Q: The target is the acyl-CoA thioester hydrolase YbgC from Alphaproteobacteria: MTNRAPEHLHLVRVYYEDTDAGGVVYYSNYLGFAERARAELLRDSGIDQRTLLAKRGLMFAVRRCEAEYLKPGRLDDMLEVYSRCLEVKGASFLLEQLVKCTGETLVEMKVRLVCMKVDGRPTRLPEKLRKSLDGLLHAR

The starting nanobody, numbered sequentially along its chain, is: EVQLVESGGGLVQAGGSLRLFCAASGFTFSDYSMAWLRQAPGKRREWVALINTRGLIAYADSVKDRFTISRDNAKNTVSLQMNSLKPEDTAIYFCARGGSVRPTLWGQGTQVTVSS

Folding the sequences together gives this model.
């Protein structure tokens, strides 16, 4: 567990498809690992993204992503993606996502997600998600 | 009805073993990561072990090599084998759905007490 209260943990095994010729994770694939972690966080918060889209016409989009690449991940590493809520607004929320391996931080990310209608307009976060995120935010 | 029910806790001497069980019902068990959390008196709830839907496993450093998490998707169960128990493992142990330390679904907990 890193700096603040623990949040959400998602596990990823690095495979050949995630690496360059030297066996090091290609930097853009960390965005995919982080996206998978966010999908699991949403699911664990009671948000089925397929149902949300099909029945309410809502989806989440990344508005901003900042990444700091500190140390390389390698083939066959077991990565731990820790996600923590930093901020909740009406239509958006901000996550810190850390990719770690064996206690070392490899990548630090901050990602802002926006709840949007299918026509591209922002809309209020689903209440179930808001309650879950508020719980995480206030527990630190 | 969506439920997680823990069992297997108890009093054990240091160096001993216990096996915890968690029965899940009311949701598609195989779609979720499952975790064990614990909370000792006066301490924050801490993450103990996680097993995801693909069988990847992580442990807290304090229990690594002593505890083993496993899941049985056919029976909708997750278990925690706890070996070489220490007094500092004394806590209420909770089965939880998902990877959060503040899960939306968790059980009532089962007490594990390790005496010196």

A: All structures and mutation effects here are inferred from computational predictions, not measured.

Q: What does G99H, in the binder's CDR3, do?

A: Predicted binding is greatly reduced. The backbone of Gly99 hydrogen-bonds to the target's Leu9 backbone and to its Asp44, whereas the histidine candidate has no reliable placement. A bulky ring probably crowds this close approach.

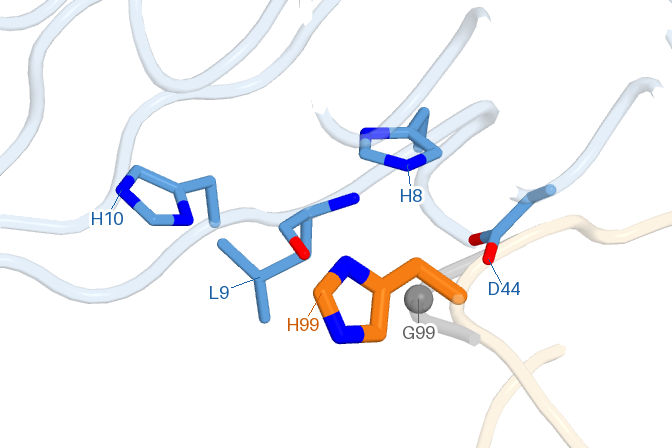
G99H is shown with the old residue gray, the new one orange, and target His8, Leu9, His10 and Asp44 blue. The close-ups each come from a single predicted structure, whose polar contacts are dashed; the text follows the consensus of the predictions, so the two can differ.

Q: How about I57L+A58T in CDR2?

A: The modelled interaction gets much weaker. In the parent, Ala58 rests against target Leu11, while Ile57 only grazes the target. No convincing complex forms after the change. Branched threonine may fit poorly, though either mutation could be responsible.

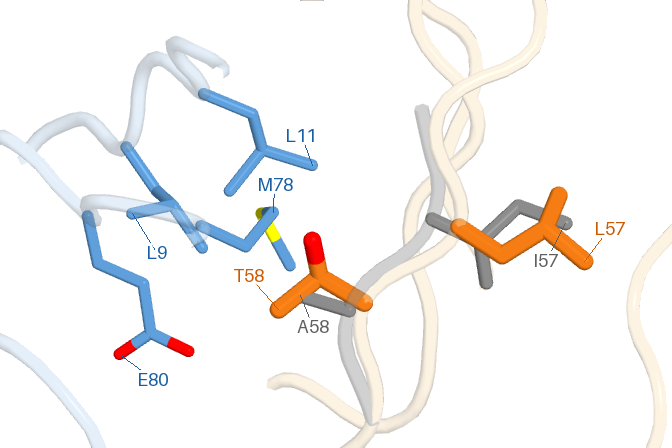
I57L+A58T is overlaid on the parent's pose near target Leu11 and Met78.

Q: And R54N+T104I, spanning CDR2 and CDR3?

A: Predicted affinity is far lower, and the binder's position becomes uncertain. Isoleucine cannot make the hydrogen bond from Thr104 to the backbone of target Asp44. That may matter more than replacing Arg54, which only brushes target Tyr15.

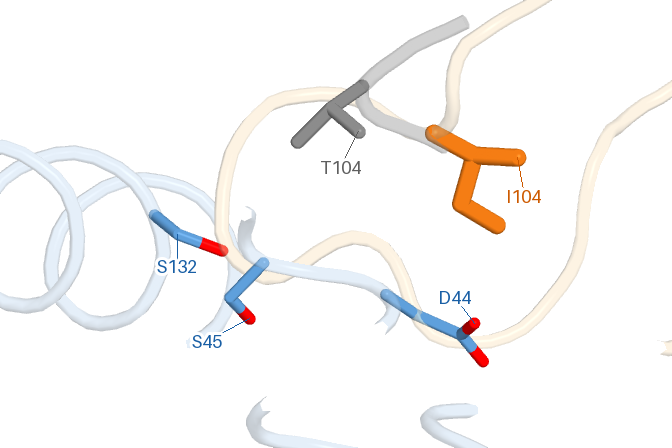
T104I is superimposed on the parent's pose beside target Asp44, Ser45 and Ser132.

Q: What comes of D31M+S100M, in CDR1 and CDR3?

A: Predicted binding improves, and this candidate becomes the parent. Ser100's hydrogen bond to the target's Glu7 backbone gives way to Met100 packing against target His8, while binder Val101 loses its packing with target Pro6. Binder position 31 stays peripheral. The added nonpolar contact at 100 is a plausible cause, but neither mutation appears alone.

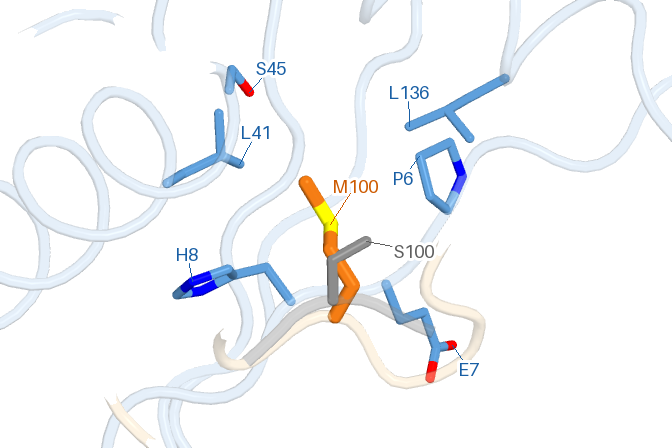
S100M is shown with target Pro6, Glu7, His8 and Leu136.

Q: How does A58I+R102N fare on that parent?

A: It sharply reduces predicted binding, leaving no dependable pose. Arg102 in CDR3 hardly reaches target Arg140 in this parent, so the likelier problem is fitting isoleucine where the small Ala58 meets target Leu11.

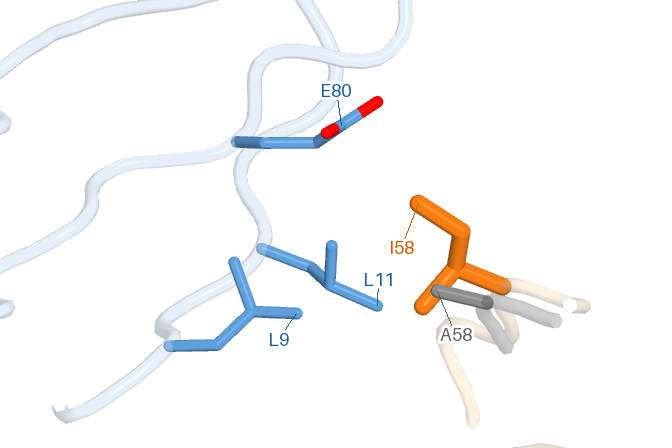
A58I appears beside target Leu9, Leu11 and Glu80.

Q: What about two aspartates, Y32D+L56D?

A: The modelled interaction is far weaker, with no settled arrangement. In the parent, Tyr32 of CDR1 lies against Arg43 on a target helix, and Leu56 of CDR2 covers the target's strand residues Leu11, Val12, Arg13 and Met78. Short, charged side chains probably replace that packing poorly.

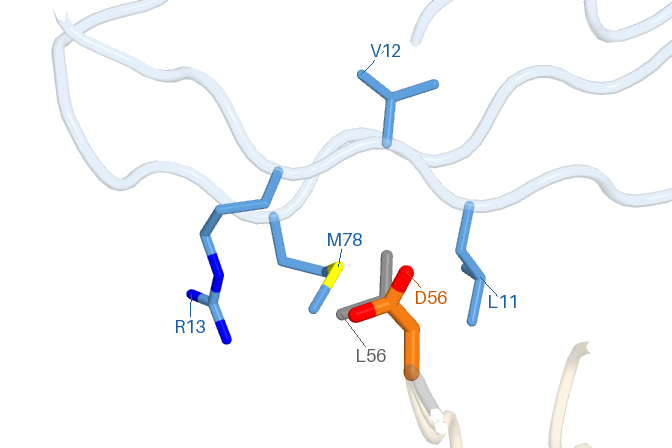
L56D is laid onto the parent's pose by target Leu11, Val12, Arg13 and Met78.

Q: What happens with L56N+R102E?

A: Predicted binding is essentially unchanged, so the parent stays. Asn56 still packs against target Leu11 and Met78 but loses Val12 and Arg13. Binder Asn52 gains a hydrogen bond to the target's Leu11 backbone, which may compensate. Binder position 102 merely trades a faint contact with target Arg140 for one with Pro6.

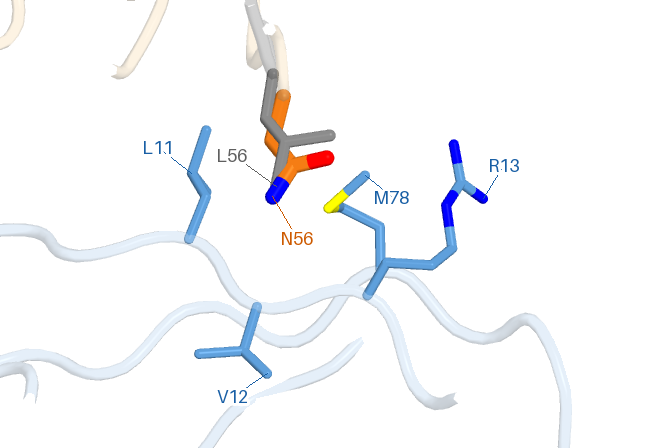
L56N is drawn with target Leu11, Val12, Arg13 and Met78.

Q: And two phenylalanines, L50F+R102F?

A: Predicted affinity drops steeply. Leu50 in CDR2 fits against target Leu9 and Leu11, whereas Arg102 is marginal, and the candidate cannot be placed with confidence. Phenylalanine may be too large for the leucine patch, although the ring at 102 could also contribute.

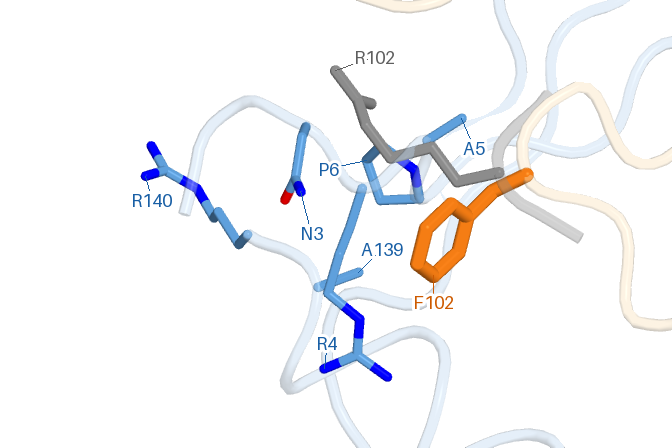
R102F is shown near target Arg4, Pro6, Ala139 and Arg140.

Q: What is the effect of Y32N+V101T?

A: The modelled interaction weakens greatly. Asn32 scarcely reaches target Arg43, where tyrosine packs. Thr101 keeps the backbone pairing with target Glu7 and adds a hydrogen bond, but loses valine's packing there. An extra polar bond apparently cannot make up for the lost packing.

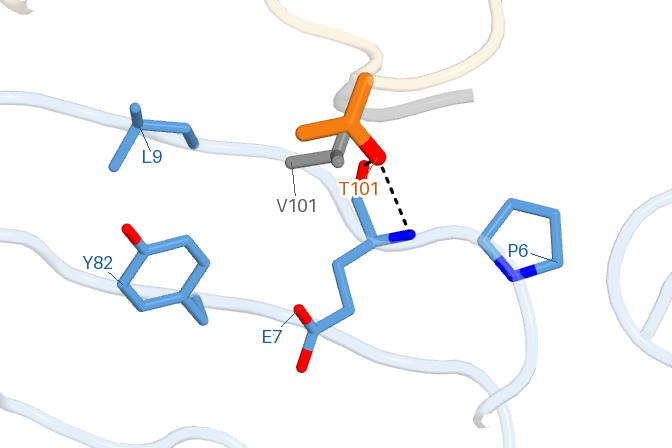
V101T appears with target Pro6, Glu7, Leu9 and Tyr82.

Q: What does I57Q do alone?

A: Predicted affinity is higher, and the mutation is carried forward. Both isoleucine and glutamine only skim target Leu11, so the contacts do not explain the gain.

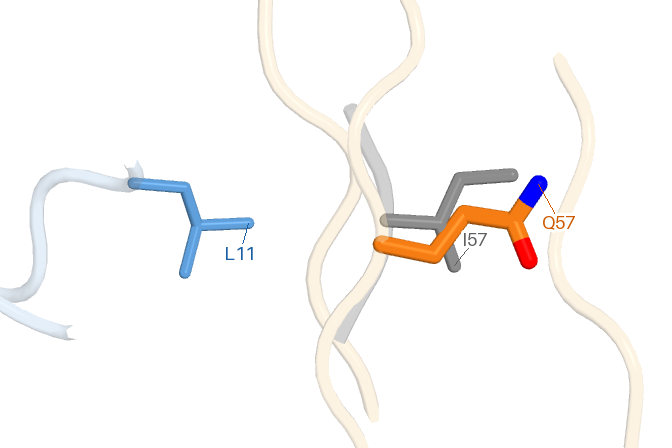
I57Q is shown beside target Leu11.

Q: How about Y32L+L56K?

A: Predicted binding is much reduced, and no clear docking emerges. The candidate removes the aromatic ring against target Arg43 and puts a positive charge where Leu56 meets target Leu11 and Arg13. Poorer packing, repulsion from Arg13 or both could be at work.

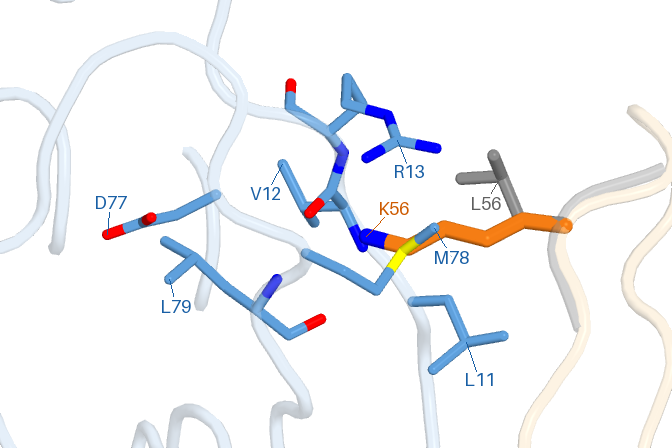
L56K is overlaid on the parent's pose near target Leu11, Val12, Arg13 and Met78.

Q: What follows from R54E+V101I?

A: The modelled interaction gets stronger, making this the new parent. Ile101 keeps valine's backbone pairing and packing with target Glu7 and also reaches Leu9. Elsewhere in the binder, Asn52 gains a hydrogen bond to the target's Leu11 backbone, Met100 picks up target Pro6, and Leu56 loses its packing with target Met78. Neither residue at binder position 54 makes a lasting contact, so isoleucine's extra carbon is the more evident explanation, though it is not isolated.

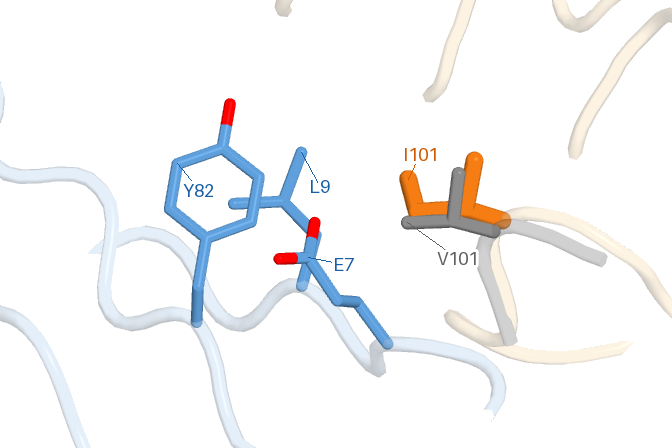
V101I is drawn with target Glu7, Leu9 and Tyr82.

Q: And A58P by itself?

A: Predicted affinity is much lower. Alanine sits against target Leu11, but with proline the binding mode is unresolved. Proline removes a backbone hydrogen-bond donor and restricts the chain, which may distort this part of CDR2.

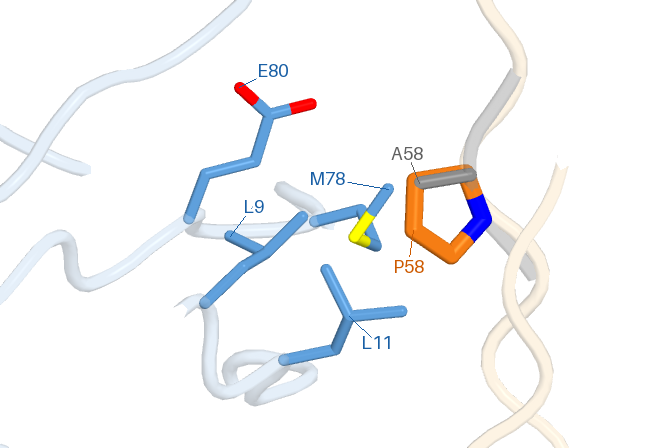
A58P is superimposed on the parent's pose by target Leu9, Leu11, Met78 and Glu80.

Q: Where does A58F+M100N lead?

A: To a far weaker modelled interaction, without a trustworthy pose. Phenylalanine may overfill the space by target Leu11, while the shorter, polar asparagine probably cannot match Met100's reach across target Pro6, His8 and Leu136.

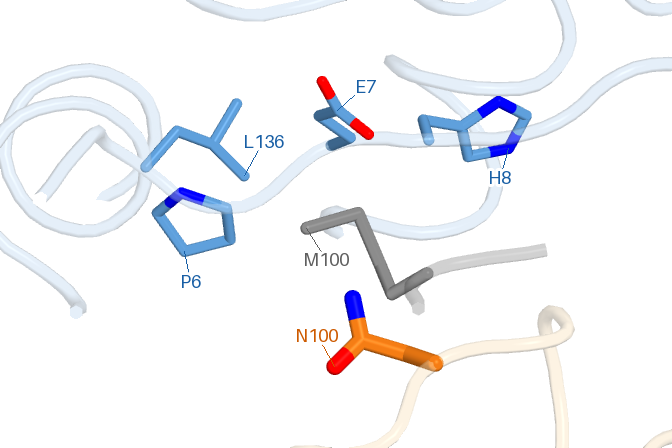
M100N is laid onto the parent's pose among target Pro6, Glu7, His8 and Leu136.

Q: What about M31P+G99E?

A: Predicted binding falls a long way. Glu99 keeps glycine's backbone bonds, adds packing and hydrogen-bonds to target His10, but it sits close to the like charge of target Glu40. Pro31 loses methionine's light contacts, and among other shifts, binder Tyr32 and Asn52 lose their holds on target Arg43 and Leu11. Repulsion or an altered CDR1 may outweigh the new contacts.

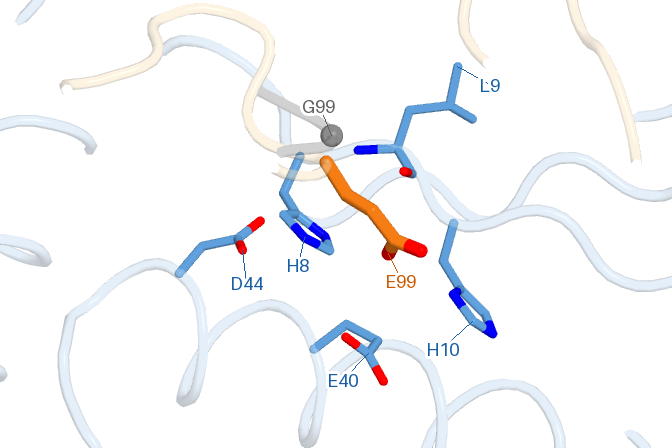
G99E is shown with target His8, Leu9, His10, Glu40 and Asp44.

Q: How does Y32R+G99N compare with the parent?

A: Its predicted affinity is lower. Arg32 still lies against target Arg43 and adds a salt bridge to Asp44. Asn99 packs against target His8 and Leu9, but a side-chain hydrogen bond replaces the backbone pairing with Leu9, and binder Met100 shifts from target Pro6 toward Asp44. Disturbing CDR3 may cost more than the salt bridge returns.

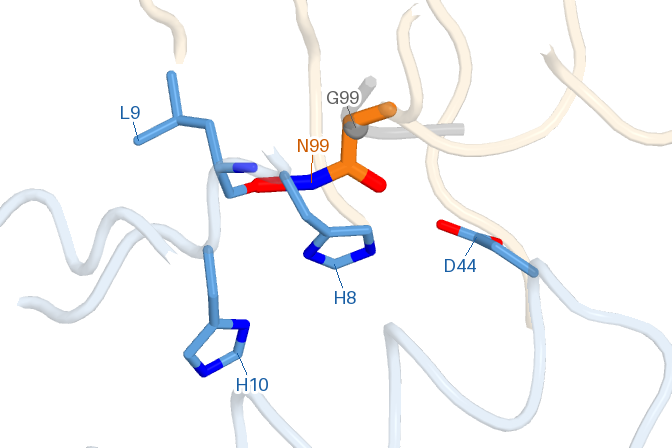
G99N appears beside target His8, Leu9, His10 and Asp44.

Q: And L56V+Q57F?

A: The modelled interaction gets weaker. Both new residues pack against target Met78, but Val56 lacks leucine's contacts with target Val12 and Arg13. CDR3 also shifts, with Met100 losing target Pro6 and Ile101 losing target Leu9. The contacts gained seem not to offset these losses.

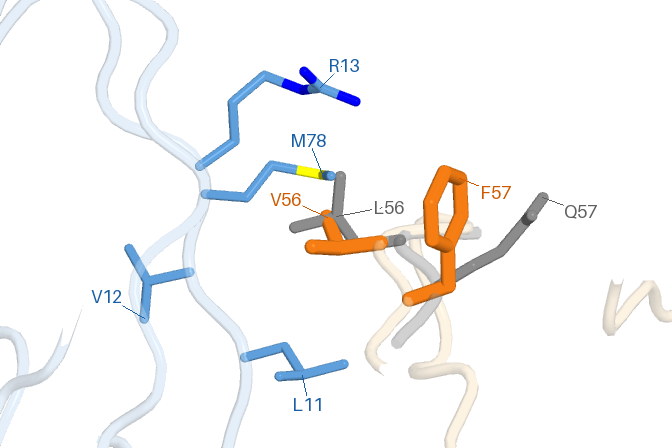
L56V+Q57F is drawn with target Leu11, Val12, Arg13 and Met78.

Q: What does G99P do?

A: Predicted binding is severely reduced, and the binder finds no well-defined position. Proline lacks an amide hydrogen and constrains the loop, so it probably disrupts glycine's backbone bonding to target Leu9 and Asp44.

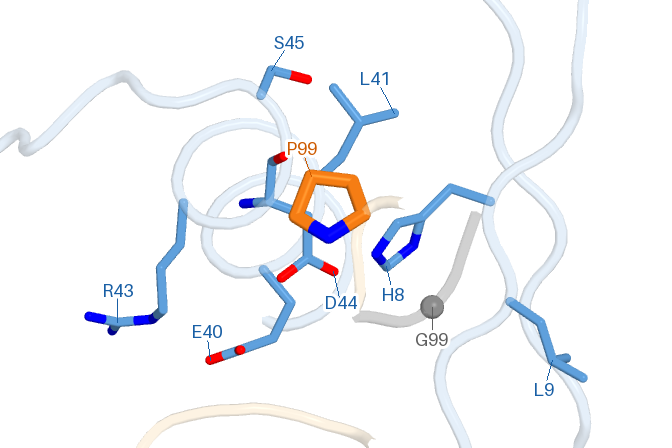
G99P is overlaid on the parent's pose near target His8, Leu9, Glu40 and Asp44.

Q: Which design comes out best overall?

A: The one carrying D31M+R54E+I57Q+S100M+V101I. Its interface is modelled with confidence, and its predicted affinity is far higher than the starting design's: EVQLVESGGGLVQAGGSLRLFCAASGFTFSMYSMAWLRQAPGKRREWVALINTEGLQAYADSVKDRFTISRDNAKNTVSLQMNSLKPEDTAIYFCARGGMIRPTLWGQGTQVTVSS

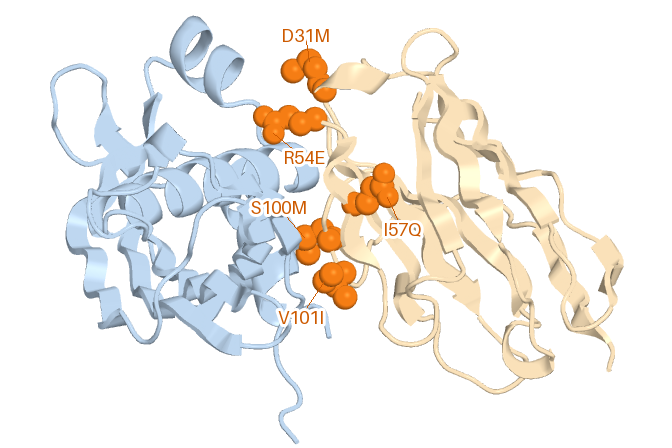
The whole final complex shows the target in pale blue and the binder in pale orange, with side chains that differ from the start as orange spheres.

Q: What does this target want from a binder?

A: The predictions favor a CDR3 whose backbone pairs with target Glu7 and Leu9. Glycine suits binder position 99 best: histidine and proline each reduce predicted binding alone, as do glutamate and asparagine alongside other mutations. Next to it, the nonpolar Met100 and Ile101 cover target Pro6, His8, Leu9 and Leu136, although each arrives with a second mutation.

The target's Leu9 and Leu11 form a hydrophobic patch, met by the binder's framework Trp47 and by Leu50, Leu56 and a small Ala58, while Asn52 bonds to the backbone there. Binder position 56 tolerates asparagine in one pairing, and 57 does better with glutamine than isoleucine. The binder's aromatic Tyr32 appears worth keeping against target Arg43, though it is never changed alone.

The predictions argue against proline at binder positions 58 and 99 and, less certainly, against added bulk at 50 or 58 and charge at 56. Extra contacts do not reliably raise predicted affinity when they come at the expense of the existing packing and backbone pairing.